# Editing a minibinder against a Streptomyces TetR/AcrR family regulator

The starting design was a 79-residue minibinder with three helices and an acidic tail, and it had no reliably predicted position on its target. That target was a TetR/AcrR family transcriptional regulator C-terminal domain-containing protein from an unclassified Streptomyces, possibly just one domain of it. All structures and binding outcomes here came from computation, not experiment.

Target sequence: MNTVLWHIRTKDRLLGLMADSVLGEVDLEDLPGDWREQAAELLRRLRQAMLGHRDGALLVAGTFPVEPNTPAFSERLVTLLFEGCPTRKSAAWTSWSLFCFTLGLVQEEQATPAEFHDRLRETLDEQHFPGRQSVLEDYVSIDYGERFDFGIEQILHSAPATKPRPQTAK

Starting design: MSEKLLKKGMKFLRKELGGAKYSDKQLRRLVRIAMRIFDREFGGDPDDEDDIEIFFEILEKLVKLVDDDDDDDEEDEDD

A script chose the edits, all on the binder. Each design was built from and compared with the best so far, called the reference.

## Design 1: Y22→Q/I33→L/D71→V

Y22→Q/I33→L/D71→V weakened predicted binding. The edits fell in a loop, helix 2 and helix 3, respectively. Neither this design nor the start docked convincingly, so contacts could not explain the decline. The start remained the reference.

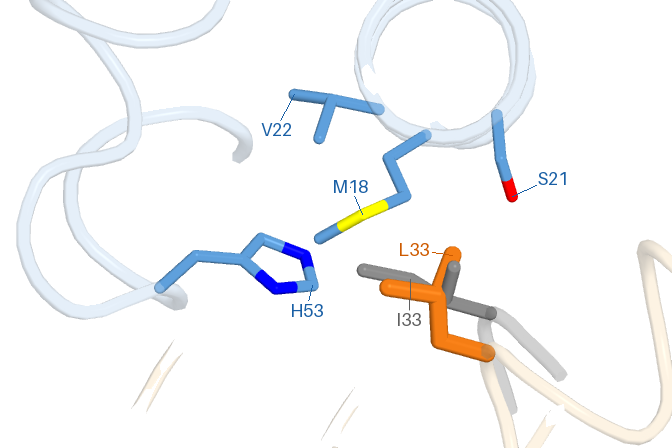
Binder edit I33→L near target M18, S21, V22 and H53, with the old side chain gray, the new one orange and target residues blue. These views use one predicted model apiece and draw its polar contacts as dashes; the text follows the consensus of the predictions, so the two can differ.

## Design 2: L62→V

For L62→V, the computed effect on binding was favorable. A credible pose emerged, with V62 in helix 3 resting against target L14 and M18. The shorter side chain may have let the helix settle closer to this hydrophobic patch, though there was no reliable earlier pose to compare. This became the reference.

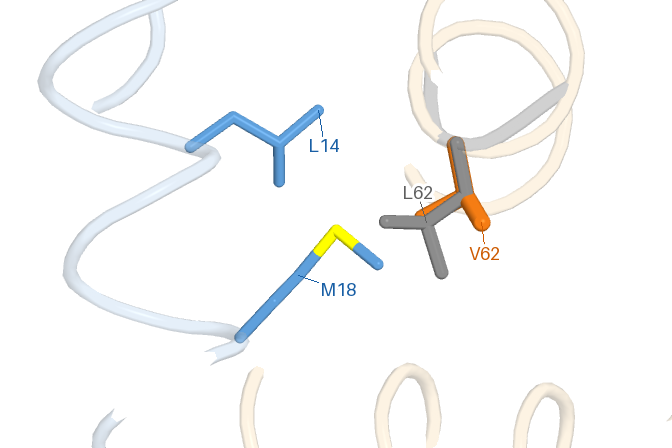
Binder edit L62→V beside target L14 and M18.

## Design 3: M10→L/R29→A/E60→R

With M10→L/R29→A/E60→R, predicted affinity worsened sharply, and the pose became uncertain. R29 in helix 2 had formed a salt bridge with target E25 and leaned on target G52 and H53. M10 in helix 1 and E60 in helix 3 had made no lasting target contact, but changing them could have disturbed the binder's fold or charge balance. No single edit could be blamed, and all were discarded.

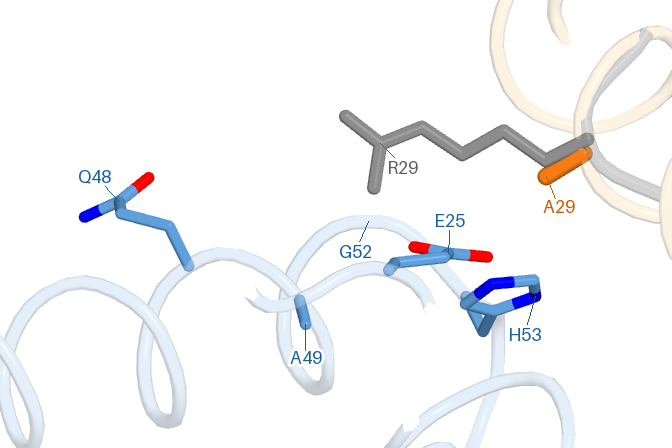
Binder edit R29→A laid onto the earlier pose, near target E25, G52 and H53.

## Design 4: R36→K/I37→Y/R40→D

Under R36→K/I37→Y/R40→D, the modelled interaction was strongly disfavored, and no dependable placement remained. All three positions lay in helix 2. R36 had hydrogen-bonded to the backbone of target S21, I37 had rested on target L17, and R40 had grazed target D20. Lysine offers fewer hydrogen-bonding options, tyrosine may have crowded the patch, and aspartate may have been repelled by target D20. The reference stood.

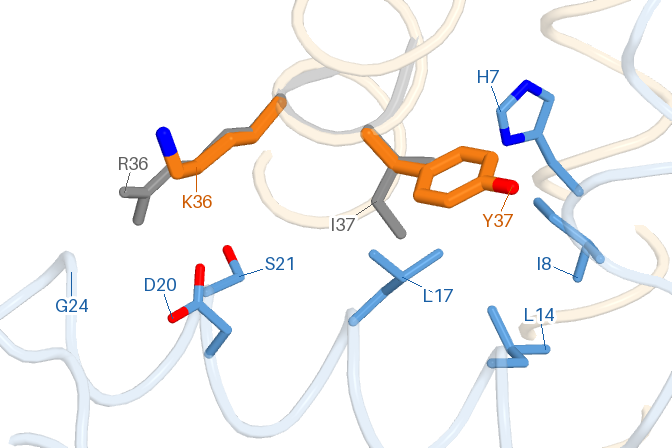
Binder edits I37→Y and R36→K laid onto the earlier pose, near target L14, L17, D20 and S21.

## Design 5: K25→Q/F42→E/K61→G

For K25→Q/F42→E/K61→G, predicted binding stayed about level with the reference. In helix 2, F42 had lain against target T3, V4, H7 and I8, whereas E42 held no contact, and position 25 stayed off the interface. In helix 3, K61 had brushed target V4, I8 and L14, and G61 brushed only L14. Binder R36 also lost its packing against target S21. The aromatic contact with the target's N-terminal end appeared dispensable. The edits were not kept.

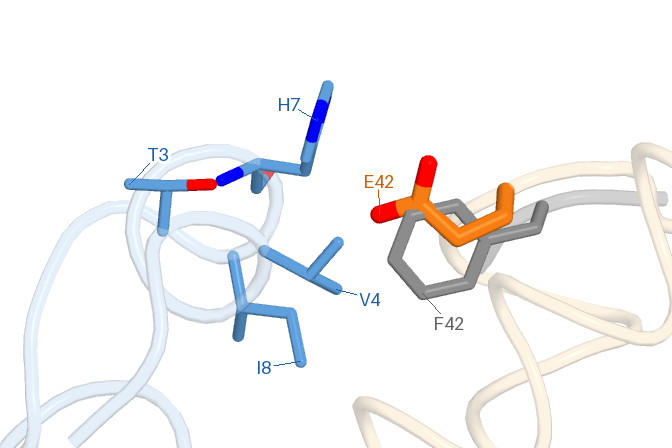
Binder edit F42→E near target T3, V4, H7 and I8.

## Design 6: Y22→F/I33→M/D39→E

Y22→F/I33→M/D39→E strengthened predicted binding. Loop residue F22 lay against target R54, as tyrosine had. In helix 2, M33 kept isoleucine's contacts with target M18 and S21 but not H53, and position 39 remained uninvolved. A backbone hydrogen bond from binder K21 to target R54 disappeared. Flexible methionine may have fitted the surface better, but the contacts showed no clear source for the gain. All three edits entered the reference.

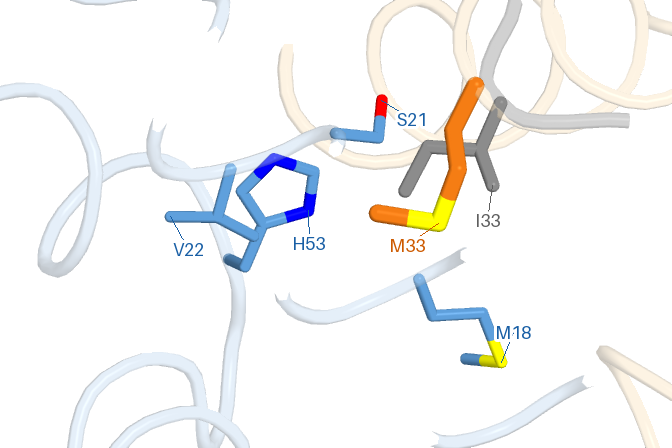
Binder edit I33→M beside target M18, S21, V22 and H53.

## Design 7: Q26→N

The computed effect of Q26→N was highly unfavorable, leaving the binder without a trustworthy pose. Q26 in helix 2 had only skimmed target G52 and R54, contacts too light to explain such a drop. Asparagine is shorter and less suited to helices, so reach or helix stability may have mattered. Q26 was retained.

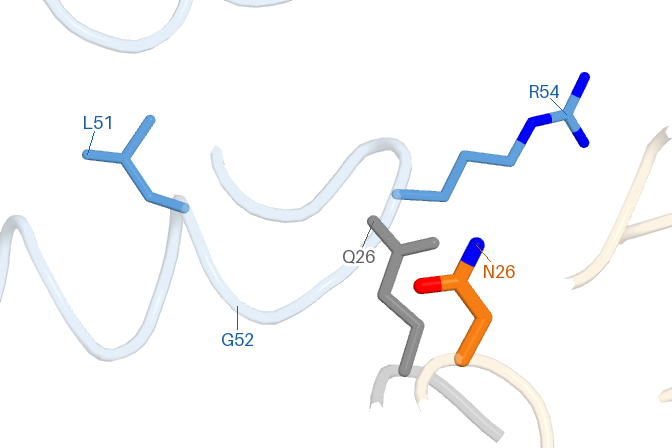
Binder edit Q26→N near target L51, G52 and R54.

## Design 8: R29→A/R40→Q/L65→I

With R29→A/R40→Q/L65→I, predicted affinity improved. A29 gave up the salt bridge to target E25 and made only light contact with target G52 and H53. Q40 exchanged a salt bridge with target D20 for a hydrogen bond to target N69. In helix 3, I65 kept leucine's contacts with target K11, L14 and L15 and added M18.

Fuller hydrophobic packing may have outweighed the lost bridges, although no edit was isolated. Since R29→A had also appeared in design 3, that collapse probably involved its companion edits or the earlier background. This became the reference.

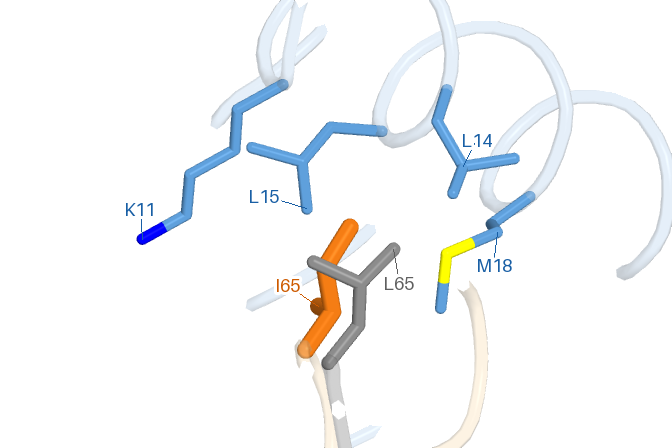
Binder edit L65→I among target K11, L14, L15 and M18.

## Design 9: E41→K/E57→H/K61→R

Under E41→K/E57→H/K61→R, the modelled interaction was heavily disfavored, and the docking became unreliable. E41 in helix 2 had paired with target R13 and rested on target L17, while sitting near the like-charged target E67. In helix 3, E57 had lain against target L5, and K61 had grazed target I8 and L14. Lysine facing target R13 could have introduced repulsion, though either other edit might have contributed. None was kept.

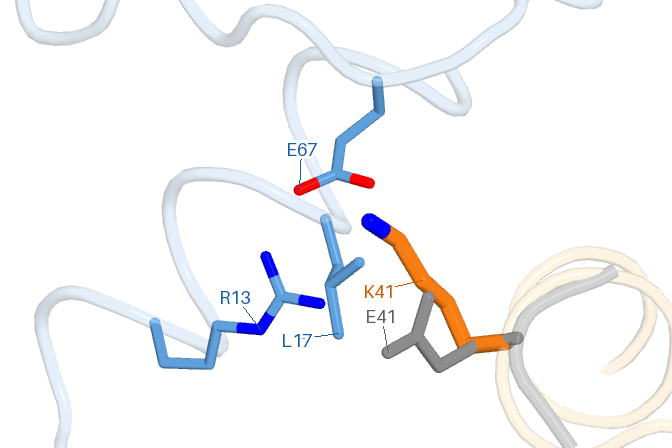
Binder edit E41→K laid onto the earlier pose, near target R13, L17 and E67.

## Design 10: Q40→Y/E41→M/F42→W

For Q40→Y/E41→M/F42→W, predicted binding deteriorated greatly, and the binder adopted a different pose. These helix 2 positions had faced target N69, R13, L17 and I8. Now Y40 skimmed target R54 and D55, and W42 lay against target M18, V22 and H53. M41 contacted target L15, D55, L58 and L59, with backbone hydrogen bonds to target R54 and D55. The large hydrophobic residues apparently drew this stretch onto another patch at the expense of the original fit. The reference stood.

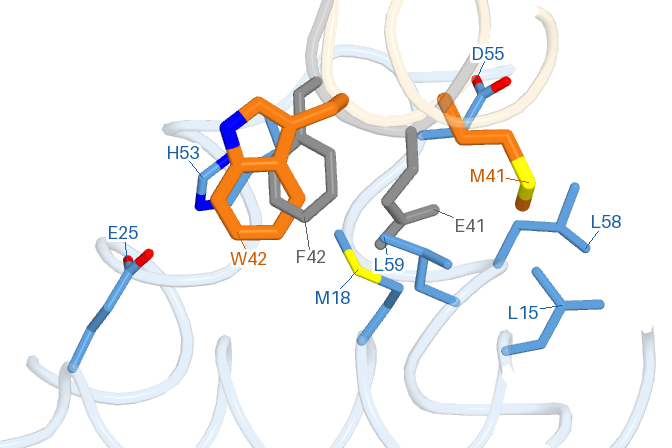
Binder edits E41→M and F42→W, with the old binder laid onto the new pose, near target L15, M18, H53, D55, L58 and L59.

## Design 11: D24→E/K61→G/D73→R

D24→E/K61→G/D73→R strengthened predicted binding. Position 24 in helix 2 and position 73 in helix 3 had no persistent target contact before or after. G61 still grazed target L14 but no longer I8, and binder V62 lost its packing against target L14. The contacts did not explain the gain. K61→G had also been in the neutral design 5, so better helix formation by E24 or a less acidic tail were possible causes. All three edits were carried forward.

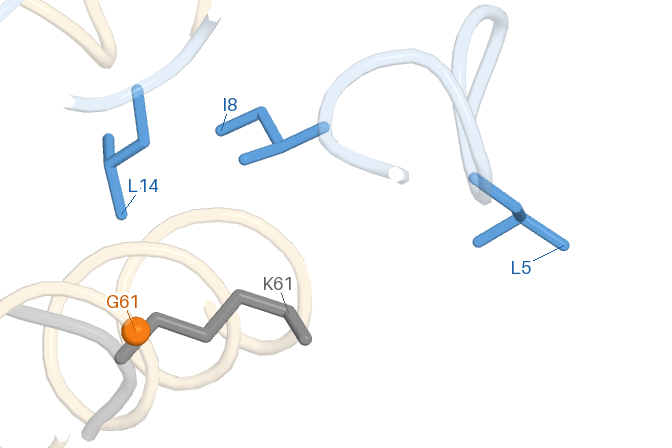
Binder edit K61→G near target L5, I8 and L14.

## Design 12: R36→K

For R36→K alone, the computed effect was unfavorable. R36 had hydrogen-bonded to target S21 and to the backbone of S21 and G24, while lying along both residues and target E25. K36 merely brushed target S21 and G24, and the bond from binder Q40 to target N69 vanished too. Since the charge was conserved, arginine's reach and branched hydrogen-bonding group probably mattered, which may also partly explain design 4. R36 stayed.

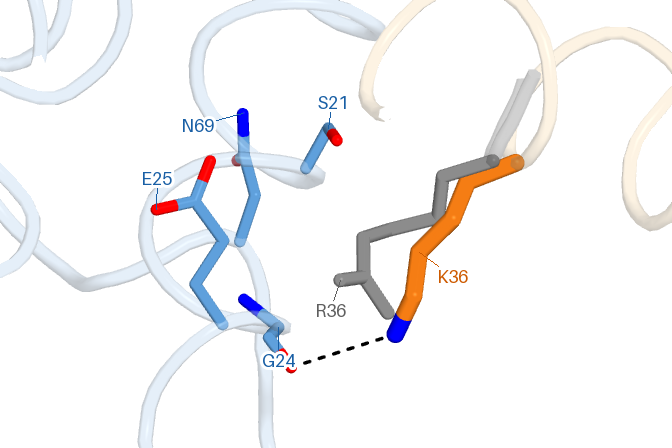
Binder edit R36→K near target S21, G24, E25 and N69.

## Design 13: D69→I

With D69→I, predicted affinity improved. D69 in helix 3 had held no target contact, whereas I69 settled against target D55 and L58. Binder D68 gained a salt bridge to target K11, although binder R36 lost its bond to the backbone of target S21. Isoleucine likely extended the hydrophobic face while removing a negative charge near target D55. This became the reference.

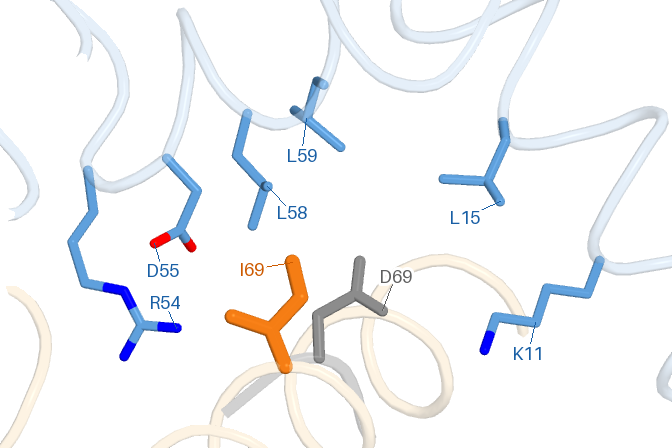
Binder edit D69→I near target K11, L15, D55, L58 and L59.

## Design 14: V66→Q

Under V66→Q, the modelled interaction was essentially unaffected. V66 in helix 3 had grazed target R54, and Q66 reached target M18 and D55 as well, but only lightly. Elsewhere, binder F42 gained contact with target H7, and binder E57 with target V4. These peripheral contacts seemed to add little, and the edit was dropped.

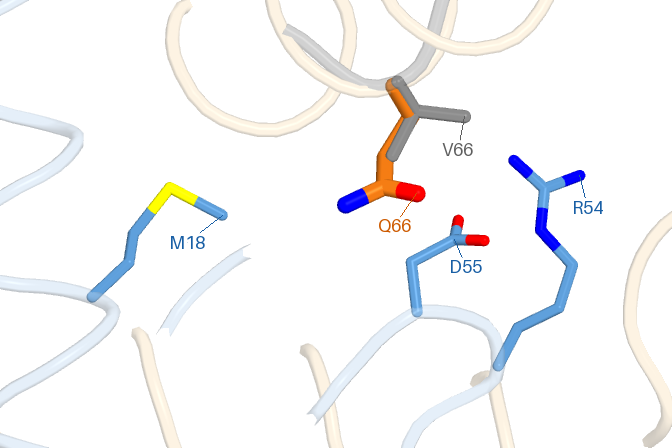
Binder edit V66→Q near target M18, R54 and D55.

## Design 15: D67→N

For D67→N, predicted binding persisted about unchanged. Neither side chain engaged the target from this helix 3 position, so its charge seemed to matter little. The reference kept D67.

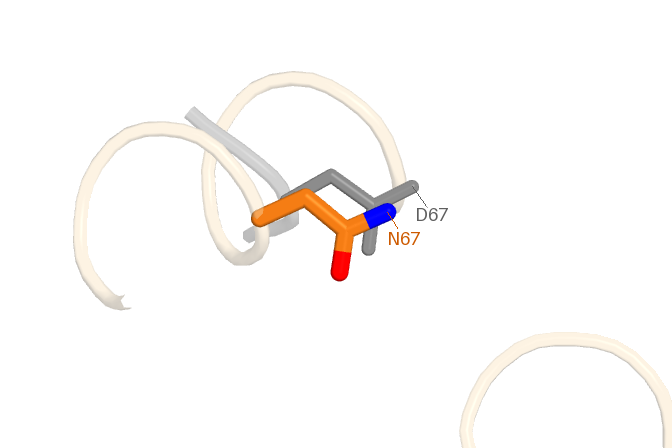
Binder edit D67→N, with no target residue close enough to draw.

## Design 16: I37→Q/Q40→W/E41→P

I37→Q/Q40→W/E41→P greatly weakened predicted binding, and no convincing pose survived. I37 had covered target L17 and M18, Q40 had bonded to target N69, and E41 had contacted target R13 and L17. A polar residue on the hydrophobic patch, a bulky tryptophan and a helix-breaking proline were each plausible causes. All were discarded.

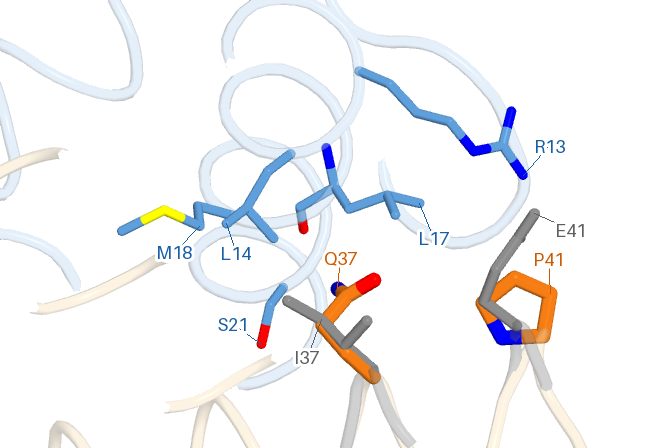
Binder edits I37→Q and E41→P laid onto the earlier pose, near target R13, L17 and M18.

## Design 17: L30→I

The computed effect of L30→I was unfavorable. Both residues only skimmed target H53, and binder V62 even regained contact with target L14, so the interface offered no explanation. Isoleucine's branching near the backbone may have strained helix 2 or the binder's core. L30 was retained.

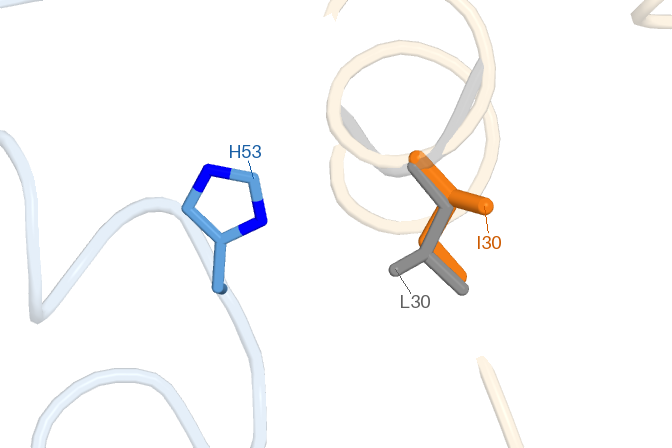
Binder edit L30→I near target H53.

## Design 18: E41→L/G44→H/E77→A

With E41→L/G44→H/E77→A, predicted affinity was roughly maintained. L41 lost the salt bridge to target R13, kept target L17 and added target H7 and I8. Binder Q40 gained a hydrogen bond to target E67 and contact with P68, and binder F42 reached target H7. Position 44 in a loop and position 77 in helix 3 stayed clear of the target. New contacts apparently offset the bridge, suggesting that its loss alone did not explain designs 9, 10 and 16. The edits were not kept.

## The final design

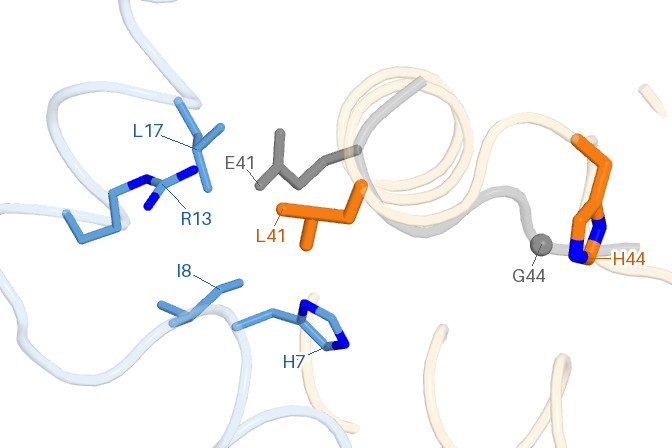
Binder edits E41→L and G44→H near target H7, I8, R13 and L17.

Design 13 was the best overall, with a confidently modelled interface and far better predicted binding than the start. It carried Y22→F/D24→E/R29→A/I33→M/D39→E/R40→Q/K61→G/L62→V/L65→I/D69→I/D73→R.

Final sequence: MSEKLLKKGMKFLRKELGGAKFSEKQLRALVRMAMRIFEQEFGGDPDDEDDIEIFFEILEGVVKIVDDIDDDREEDEDD

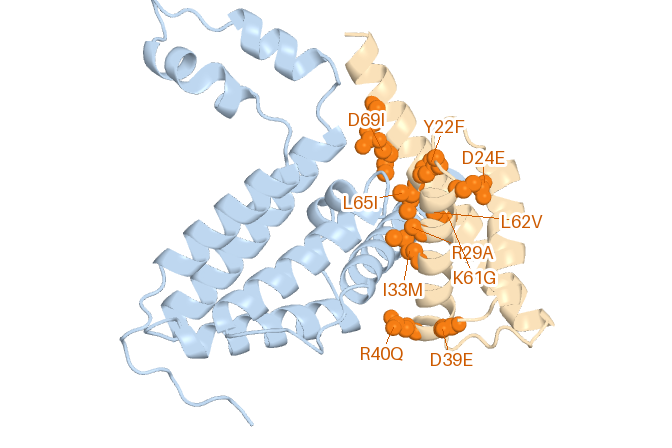
The final complex, with the target pale blue, the binder pale orange and side chains that differ from the start as orange spheres.

## What this target wants from a binder

The predictions favored medium-sized hydrophobic side chains over target L14, L15, L17, M18 and L58. Binder M33 and I37 supplied these from helix 2, and V62, I65 and I69 from helix 3. Valine at 62 and isoleucine at 69 had the clearest support, each having helped as a lone edit.

Around that center, the models preferred arginine to lysine at binder position 36, facing target S21 and E25. Binder Q40 bonded to target N69, F22 and Q26 lay against target R54, and a small A29 sufficed beside target H53. Salt bridges joined binder E41 to target R13, D68 to target K11, D70 to target R54, and R73 to target D55, although R73 also sat near the like-charged target R54. Not every bridge appeared necessary, as position 41 accepted leucine. Binder positions 42, 61, 66 and 67 also tolerated some substitutions.

The predictions argued against Q26→N, L30→I and R36→K, conservative as they looked. With less certainty, because these came in groups, they also disfavored tyrosine or glutamine at binder position 37, aspartate or large aromatics at 40, and lysine or proline at 41.